Sequence edits in a minibinder against SKP1-like protein 7

The target is SKP1-like protein 7 from Arabidopsis thaliana.

Target sequence: MSTKKIMLKSSDGKMFEIEEETARQCQTIAHMIEAECTDNVIPVSNVTSEILEMVIEYCNKHHVDAANPCSDEDLKKWDKEFMEKDQYTIFHLMNAAYDLHIKSLLALAYQTVADMVNDNKWAFE

Starting binder sequence: NKAKARRFLQLTYEVAELAEAGSPASLYPVREAVEILEAQPRLSGFQQMFLDFLRRVRRRVRAAQ

A model of the two together, with the target as the first chain:
Amino acid sequence: MSTKKIMLKSSDGKMFEIEEETARQCQTIAHMIEAECTDNVIPVSNVTSEILEMVIEYCNKHHVDAANPCSDEDLKKWDKEFMEKDQYTIFHLMNAAYDLHIKSLLALAYQTVADMVNDNKWAFE
Amino acid sequence: NKAKARRFLQLTYEVAELAEAGSPASLYPVREAVEILEAQPRLSGFQQMFLDFLRRVRRRVRAAQ
Repeated sequence: MSTKKIMLKSSDGKMFEIEEETARQCQTIAHMIEAECTDNVIPVSNVTSEILEMVIEYCNKHHVDAANPCSDEDLKKWDKEFMEKDQYTIFHLMNAAYDLHIKSLLALAYQTVADMVNDNKWAFE
Repeated sequence: NKAKARRFLQLTYEVAELAEAGSPASLYPVREAVEILEAQPRLSGFQQMFLDFLRRVRRRVRAAQ
């Protein structure tokens, strides 16, 4: 049985192939799939190819597959390592997750920013 | 002061919890976080980027009502 693929196009014009089930983690993309768009190329405005690669990596890791189950502990460790990025990359991931409605990634990004505040990187008057 | 930093931290965690639940029905945590940042005499570049993001969220939720 063949698996349906979806093509994503970054803001800088690069094309990425992703399985439909993985793409359904993005509510915006799931809505377009349910509308039965025949083009199968979904533009992801405001997300560069570098950031989109990271988003796809996150979605692939979080896709539950009977052939590749991952424990909750392993996934939490992976998420922590995945967010070991510079502050500007975290900000771009947060914006991408918000625009694509990827709830778990958005929550992870907010958590990471909260940890930055907690580490006293943010001074307030 | 430390009280404002602690409050901002709490608000940021509340926004994360609402995002995880998939039902950010309330603007209050976003509005208060914005107010705390706007009251600061100076913001770092990253703080300004985060403020701009929160302003975008506030506007989008308001427009959806």

All structures and binding effects described here are computed rather than measured.

What does N1T/G22Q do to the starting binder?

Prediction: The calculation is essentially indifferent to these loop edits. Binder T1 keeps the hydrogen bond to target F124, which joins backbone to backbone and needs no particular side chain. Binder G22 only grazes target K103, whereas Q22 hydrogen-bonds to target H101. The starting binder remains the parent sequence.

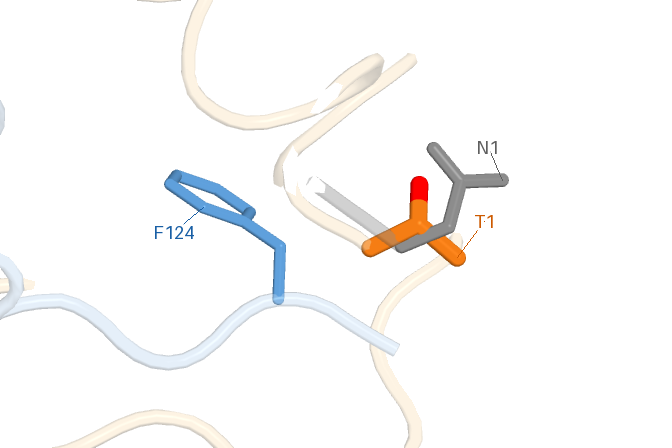
N1T beside target F124, with the old side chain gray, the new one orange and target residues blue. Each close-up shows one of several predicted models, with close polar atoms joined by dashes; some don't hold up in repeat predictions, and the text doesn't count them.

How does F46P, in the binder's third helix, fare?

Prediction: It is favored by the calculation and becomes the parent sequence. Phenylalanine contacts target Q87, F91, M116 and W122; proline sits against target Q87 and Y88, and binder M49 gains target H92. Proline often suits the beginning of a helix, which may outweigh the lost aromatic packing.

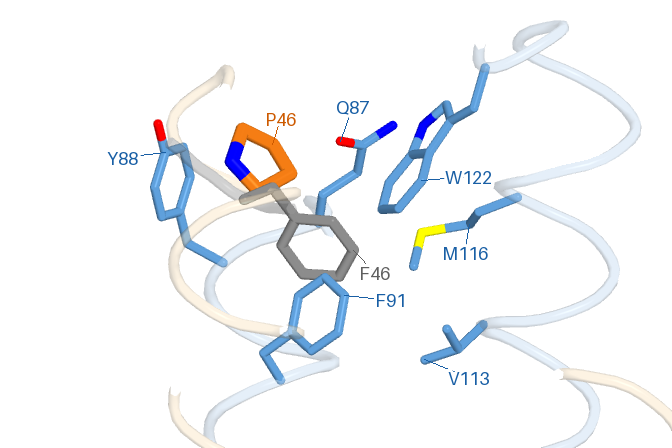
F46P among target Q87, Y88, F91, M116 and W122.

What follows from N1H/K4M, near the binder's amino terminus?

Prediction: The pair is predicted to destabilize the complex and is dropped. Binder H1 exchanges the backbone bond with target F124 for one to the E125 backbone. Binder K4 lies against both those target residues and bonds to the E125 backbone, while M4 scarcely reaches E125. Losing a positive charge near this acidic end may contribute.

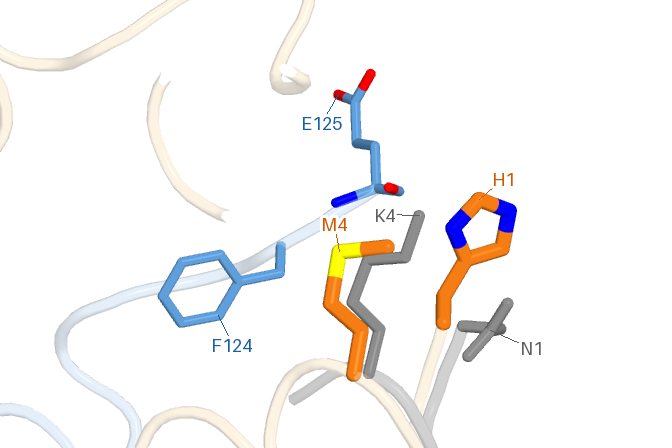
N1H/K4M beside target F124 and E125.

What about N1Q alone?

Prediction: Computed binding is about the same, so the parent sequence stays. Binder Q1 loses the backbone bond to target F124 and only brushes F124 and E125, suggesting that this bond is dispensable.

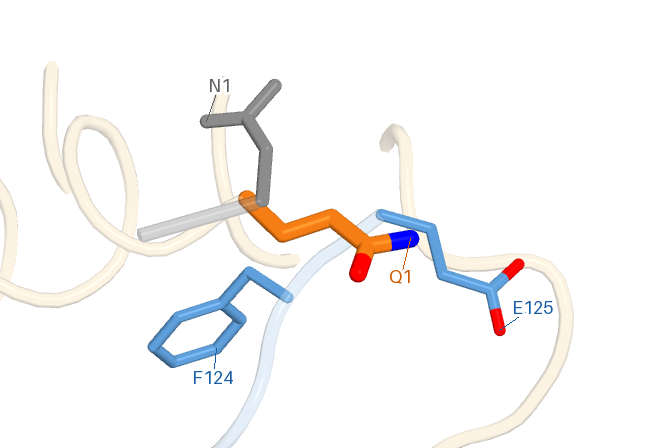
N1Q beside target F124 and E125.

How does the complex respond to A19N/V57K, in the binder's first and third helices?

Prediction: This is a predicted loss, and neither edit is kept. Binder position 19 shifts from target A107 and Y110 to L106 and Y110. Binder K57 retains valine's contact with target Y98 and adds a hydrogen bond to Y110. Partly burying polar groups may cost more than that bond repays.

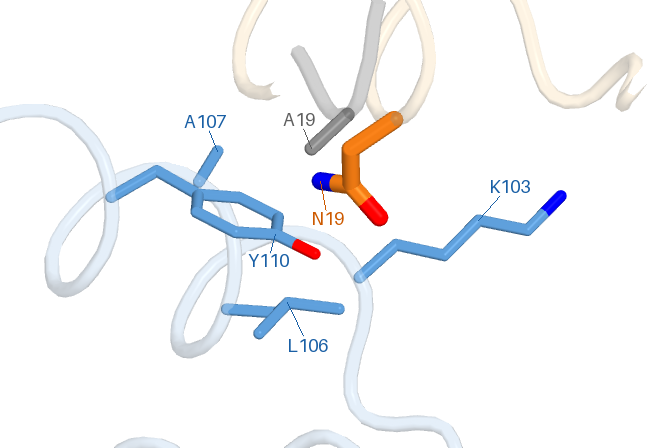
A19N among target K103, L106, A107 and Y110.

What is the effect of Q40M, in the loop after the binder's second helix?

Prediction: It is computed to be unfavorable, so glutamine stays. Both side chains rest on target F124, but methionine cannot reproduce glutamine's hydrogen bond to the target E125 backbone. Binder K4 also loses its bond there, so Q40 probably helps hold the target's tail in place.

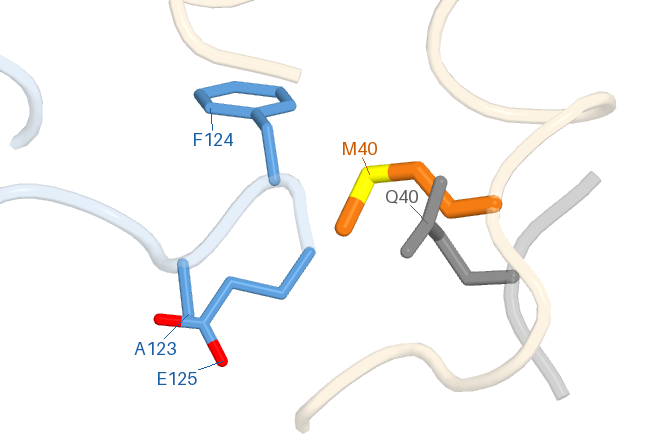
Q40M beside target A123, F124 and E125.

What happens with N1S/R60D?

Prediction: The mutant shows a large predicted gain and becomes the parent sequence. Binder S1 preserves the backbone bond to target F124. In the third helix, binder D60 gives up arginine's salt bridge to target D99 but stays against target Y98 and now hydrogen-bonds to it. A carboxylate suits a tyrosine hydroxyl, which may explain some of the gain, though neither edit is tested alone.

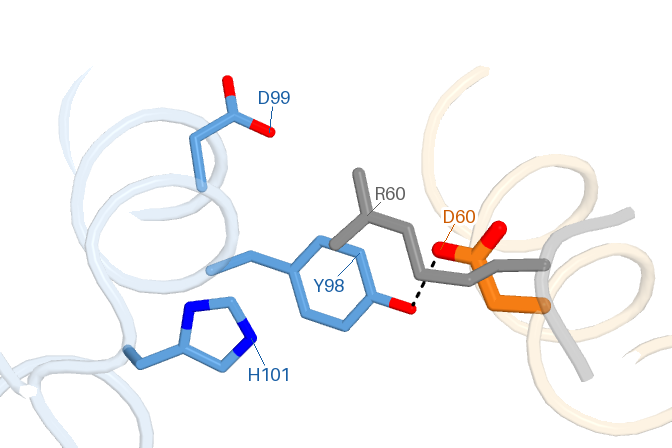
R60D near target Y98, D99 and H101.

How does Y13Q, in the binder's first helix, compare?

Prediction: There is little computed change, and the parent sequence stands. Tyrosine lies against target A114 and hydrogen-bonds to D115, while glutamine only skims A114. Packing gained by binder A5, L9 and T12 may compensate.

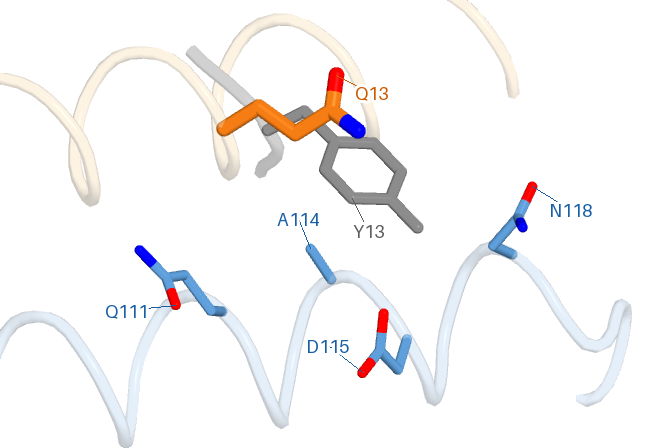
Y13Q near target Q111, A114, D115 and N118.

What does L9A/Y13K do in that same helix?

Prediction: The calculation finds it roughly neutral, and it is not adopted. Binder A9 keeps leucine's contact with target V117 but not N118. Binder K13 loses the bond to target D115 and forms no salt bridge in its place. Large side chains seem optional here.

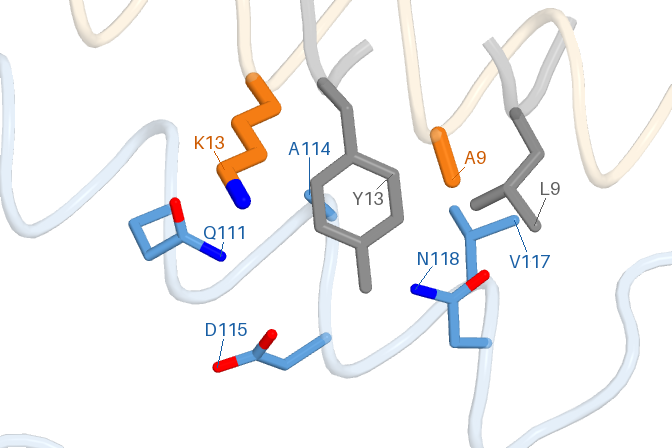
L9A/Y13K facing target Q111, A114, D115, V117 and N118.

What comes of F53H, in the binder's third helix?

Prediction: It is predicted to stabilize the complex slightly and joins the parent sequence. Like phenylalanine, histidine fits against target M94, Y98 and Y110, but it also hydrogen-bonds to target N95 and Y110. A ring bearing nitrogens appears to suit this partly polar surface.

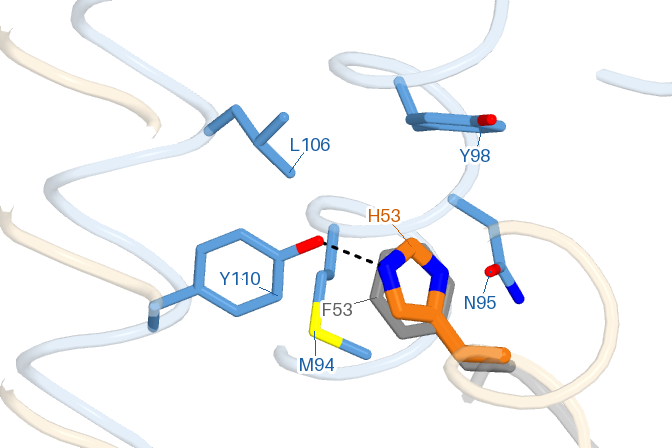
F53H among target M94, N95, Y98 and Y110.

How does A5G, in the binder's first helix, fare?

Prediction: It is neither favored nor disfavored by the calculation, leaving the parent sequence as it is. Alanine rests on target F124, whereas glycine makes only glancing contact with target W122, A123 and F124. Binder L37 regains contact with F124, perhaps offsetting the missing methyl group.

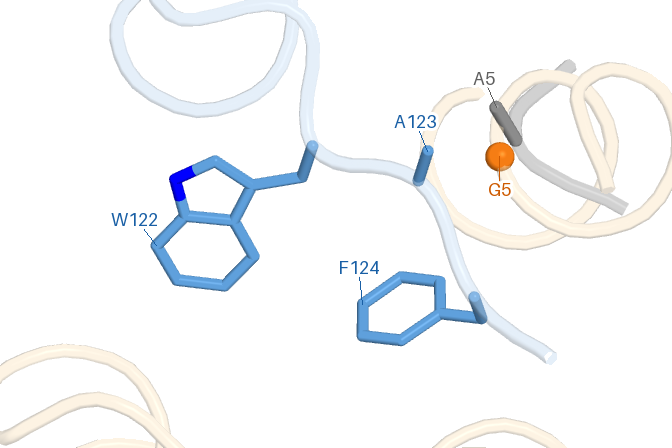
A5G beside target W122, A123 and F124.

What about A16Y/E20V, farther along that helix?

Prediction: A slight predicted loss results, and the mutant is set aside. Binder Y16 extends alanine's contact with target Y110 to L106 and A107, while binder position 20 moves from target A107 to L106. Binder L9 and T12 lose packing on target V113, A114 and V117, so the added bulk may displace the helix.

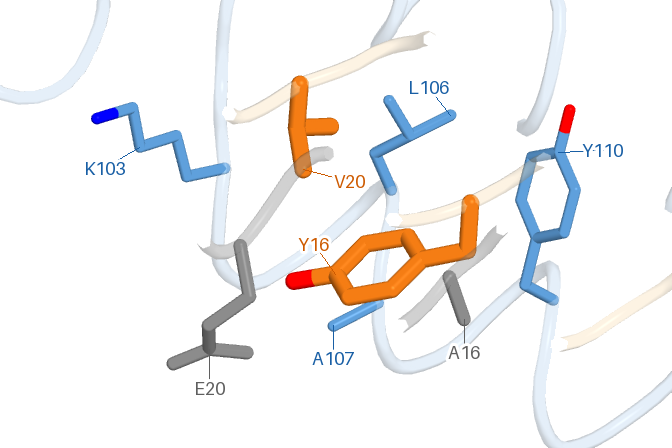
A16Y/E20V near target K103, L106, A107 and Y110, with the old binder laid onto the new pose.

What is the effect of T12W/F50L, in the binder's first and third helices?

Prediction: The pair is disfavored by the calculation and is not kept. Binder W12 retains threonine's contacts with target V113 and A114, adding packing on Y110 and a bond to its backbone. Binder L50 keeps target F91, M94, V113 and W122 but loses Y110. Tryptophan may crowd this shared patch, or leucine may underfill it; the mutant cannot separate the two.

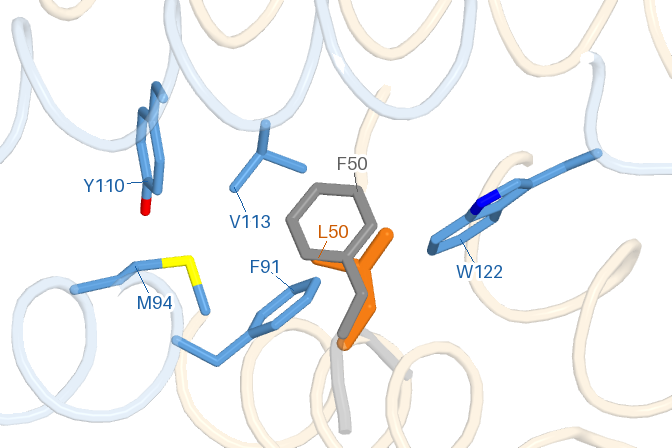
F50L among target F91, M94, Y110, V113 and W122.

What happens when the binder carries A5G/L9A?

Prediction: The combination is computed to be slightly favorable and becomes the parent sequence. Binder G5 largely releases target F124, and binder A9 keeps target V117 while leaving A114 and N118. Elsewhere, binder T12 gains target Y110, binder A16 gains target A107, and binder Y13 bonds to target N118. Smaller residues may let the helix settle differently. Since A5G alone and L9A with Y13K are neutral, the benefit may depend on the pairing.

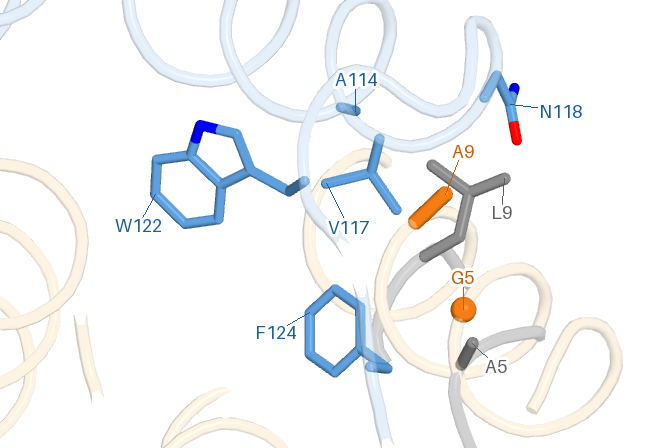
A5G/L9A facing target A114, V117, N118, W122 and F124.

How does E17A/R42Y compare?

Prediction: Modelled binding hardly moves, and the parent sequence is retained. Binder position 17, in the first helix, has no lasting target contact as either residue. Binder loop residue R42 just reaches target E125, and tyrosine loses even that. Both positions seem peripheral.

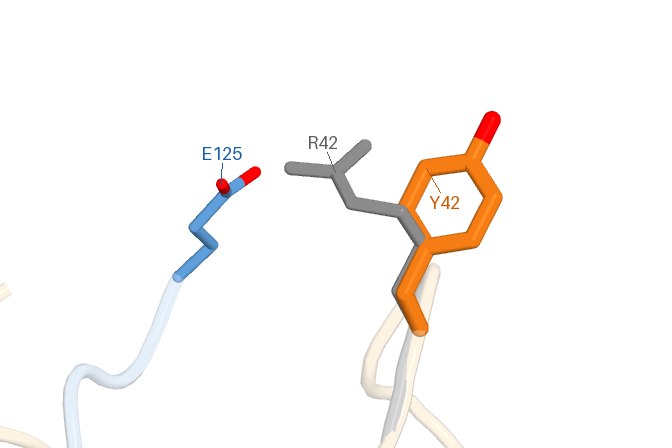
R42Y shown with target E125.

What does T12L/E20H do in the binder's first helix?

Prediction: No clear gain or loss is computed, so neither edit is carried forward. Binder L12 keeps target V113 and A114 but loses Y110, and binder H20 meets target A107 as glutamate does. These sites appear to tolerate moderate changes.

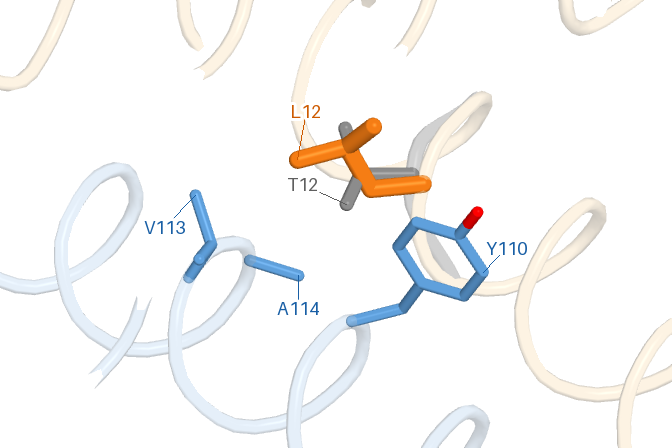
T12L beside target Y110, V113 and A114.

The best design overall carries N1S/A5G/L9A/F46P/F53H/R60D. It shows a large predicted gain over the start, and its interface is modelled with confidence.

Final binder sequence: SKAKGRRFAQLTYEVAELAEAGSPASLYPVREAVEILEAQPRLSGPQQMFLDHLRRVRRDVRAAQ

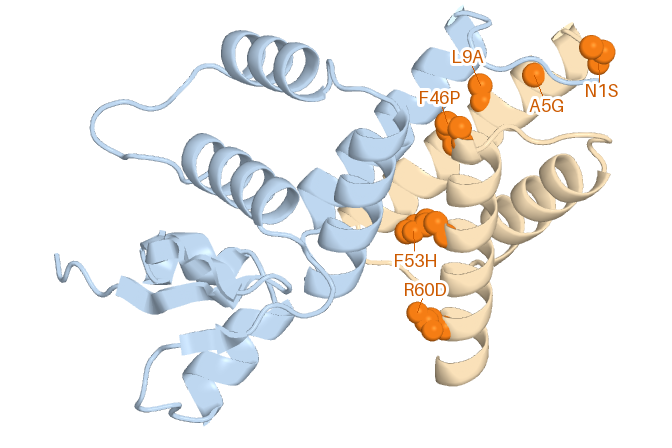
The whole final complex, with the target pale blue, the binder pale orange and side chains that differ from the start as orange spheres.

For this target, the predictions favor a nonpolar center bordered by hydrogen bonds. Binder F50 covers target F91, M94, Y110, V113 and W122, while binder F8, never varied, covers target V117, W122 and F124. Around them, the calculation prefers proline at binder position 46, a polar ring at 53 for target N95 and Y110, and glutamine at 40 for the target E125 backbone. Binder D60, bonded to target Y98, accompanies S1 in the largest predicted gain. Small residues at binder positions 5 and 9 are slightly favored together, and positions 13, 17 and 42 appear tolerant.

The predictions argue against removing the hydrogen-bonding side chain at binder position 40. With less certainty, because the edits come in pairs, they also discourage replacing binder K4 with a nonpolar residue, making A19 and V57 polar, shrinking F50, and placing bulky aromatics at 12 or 16.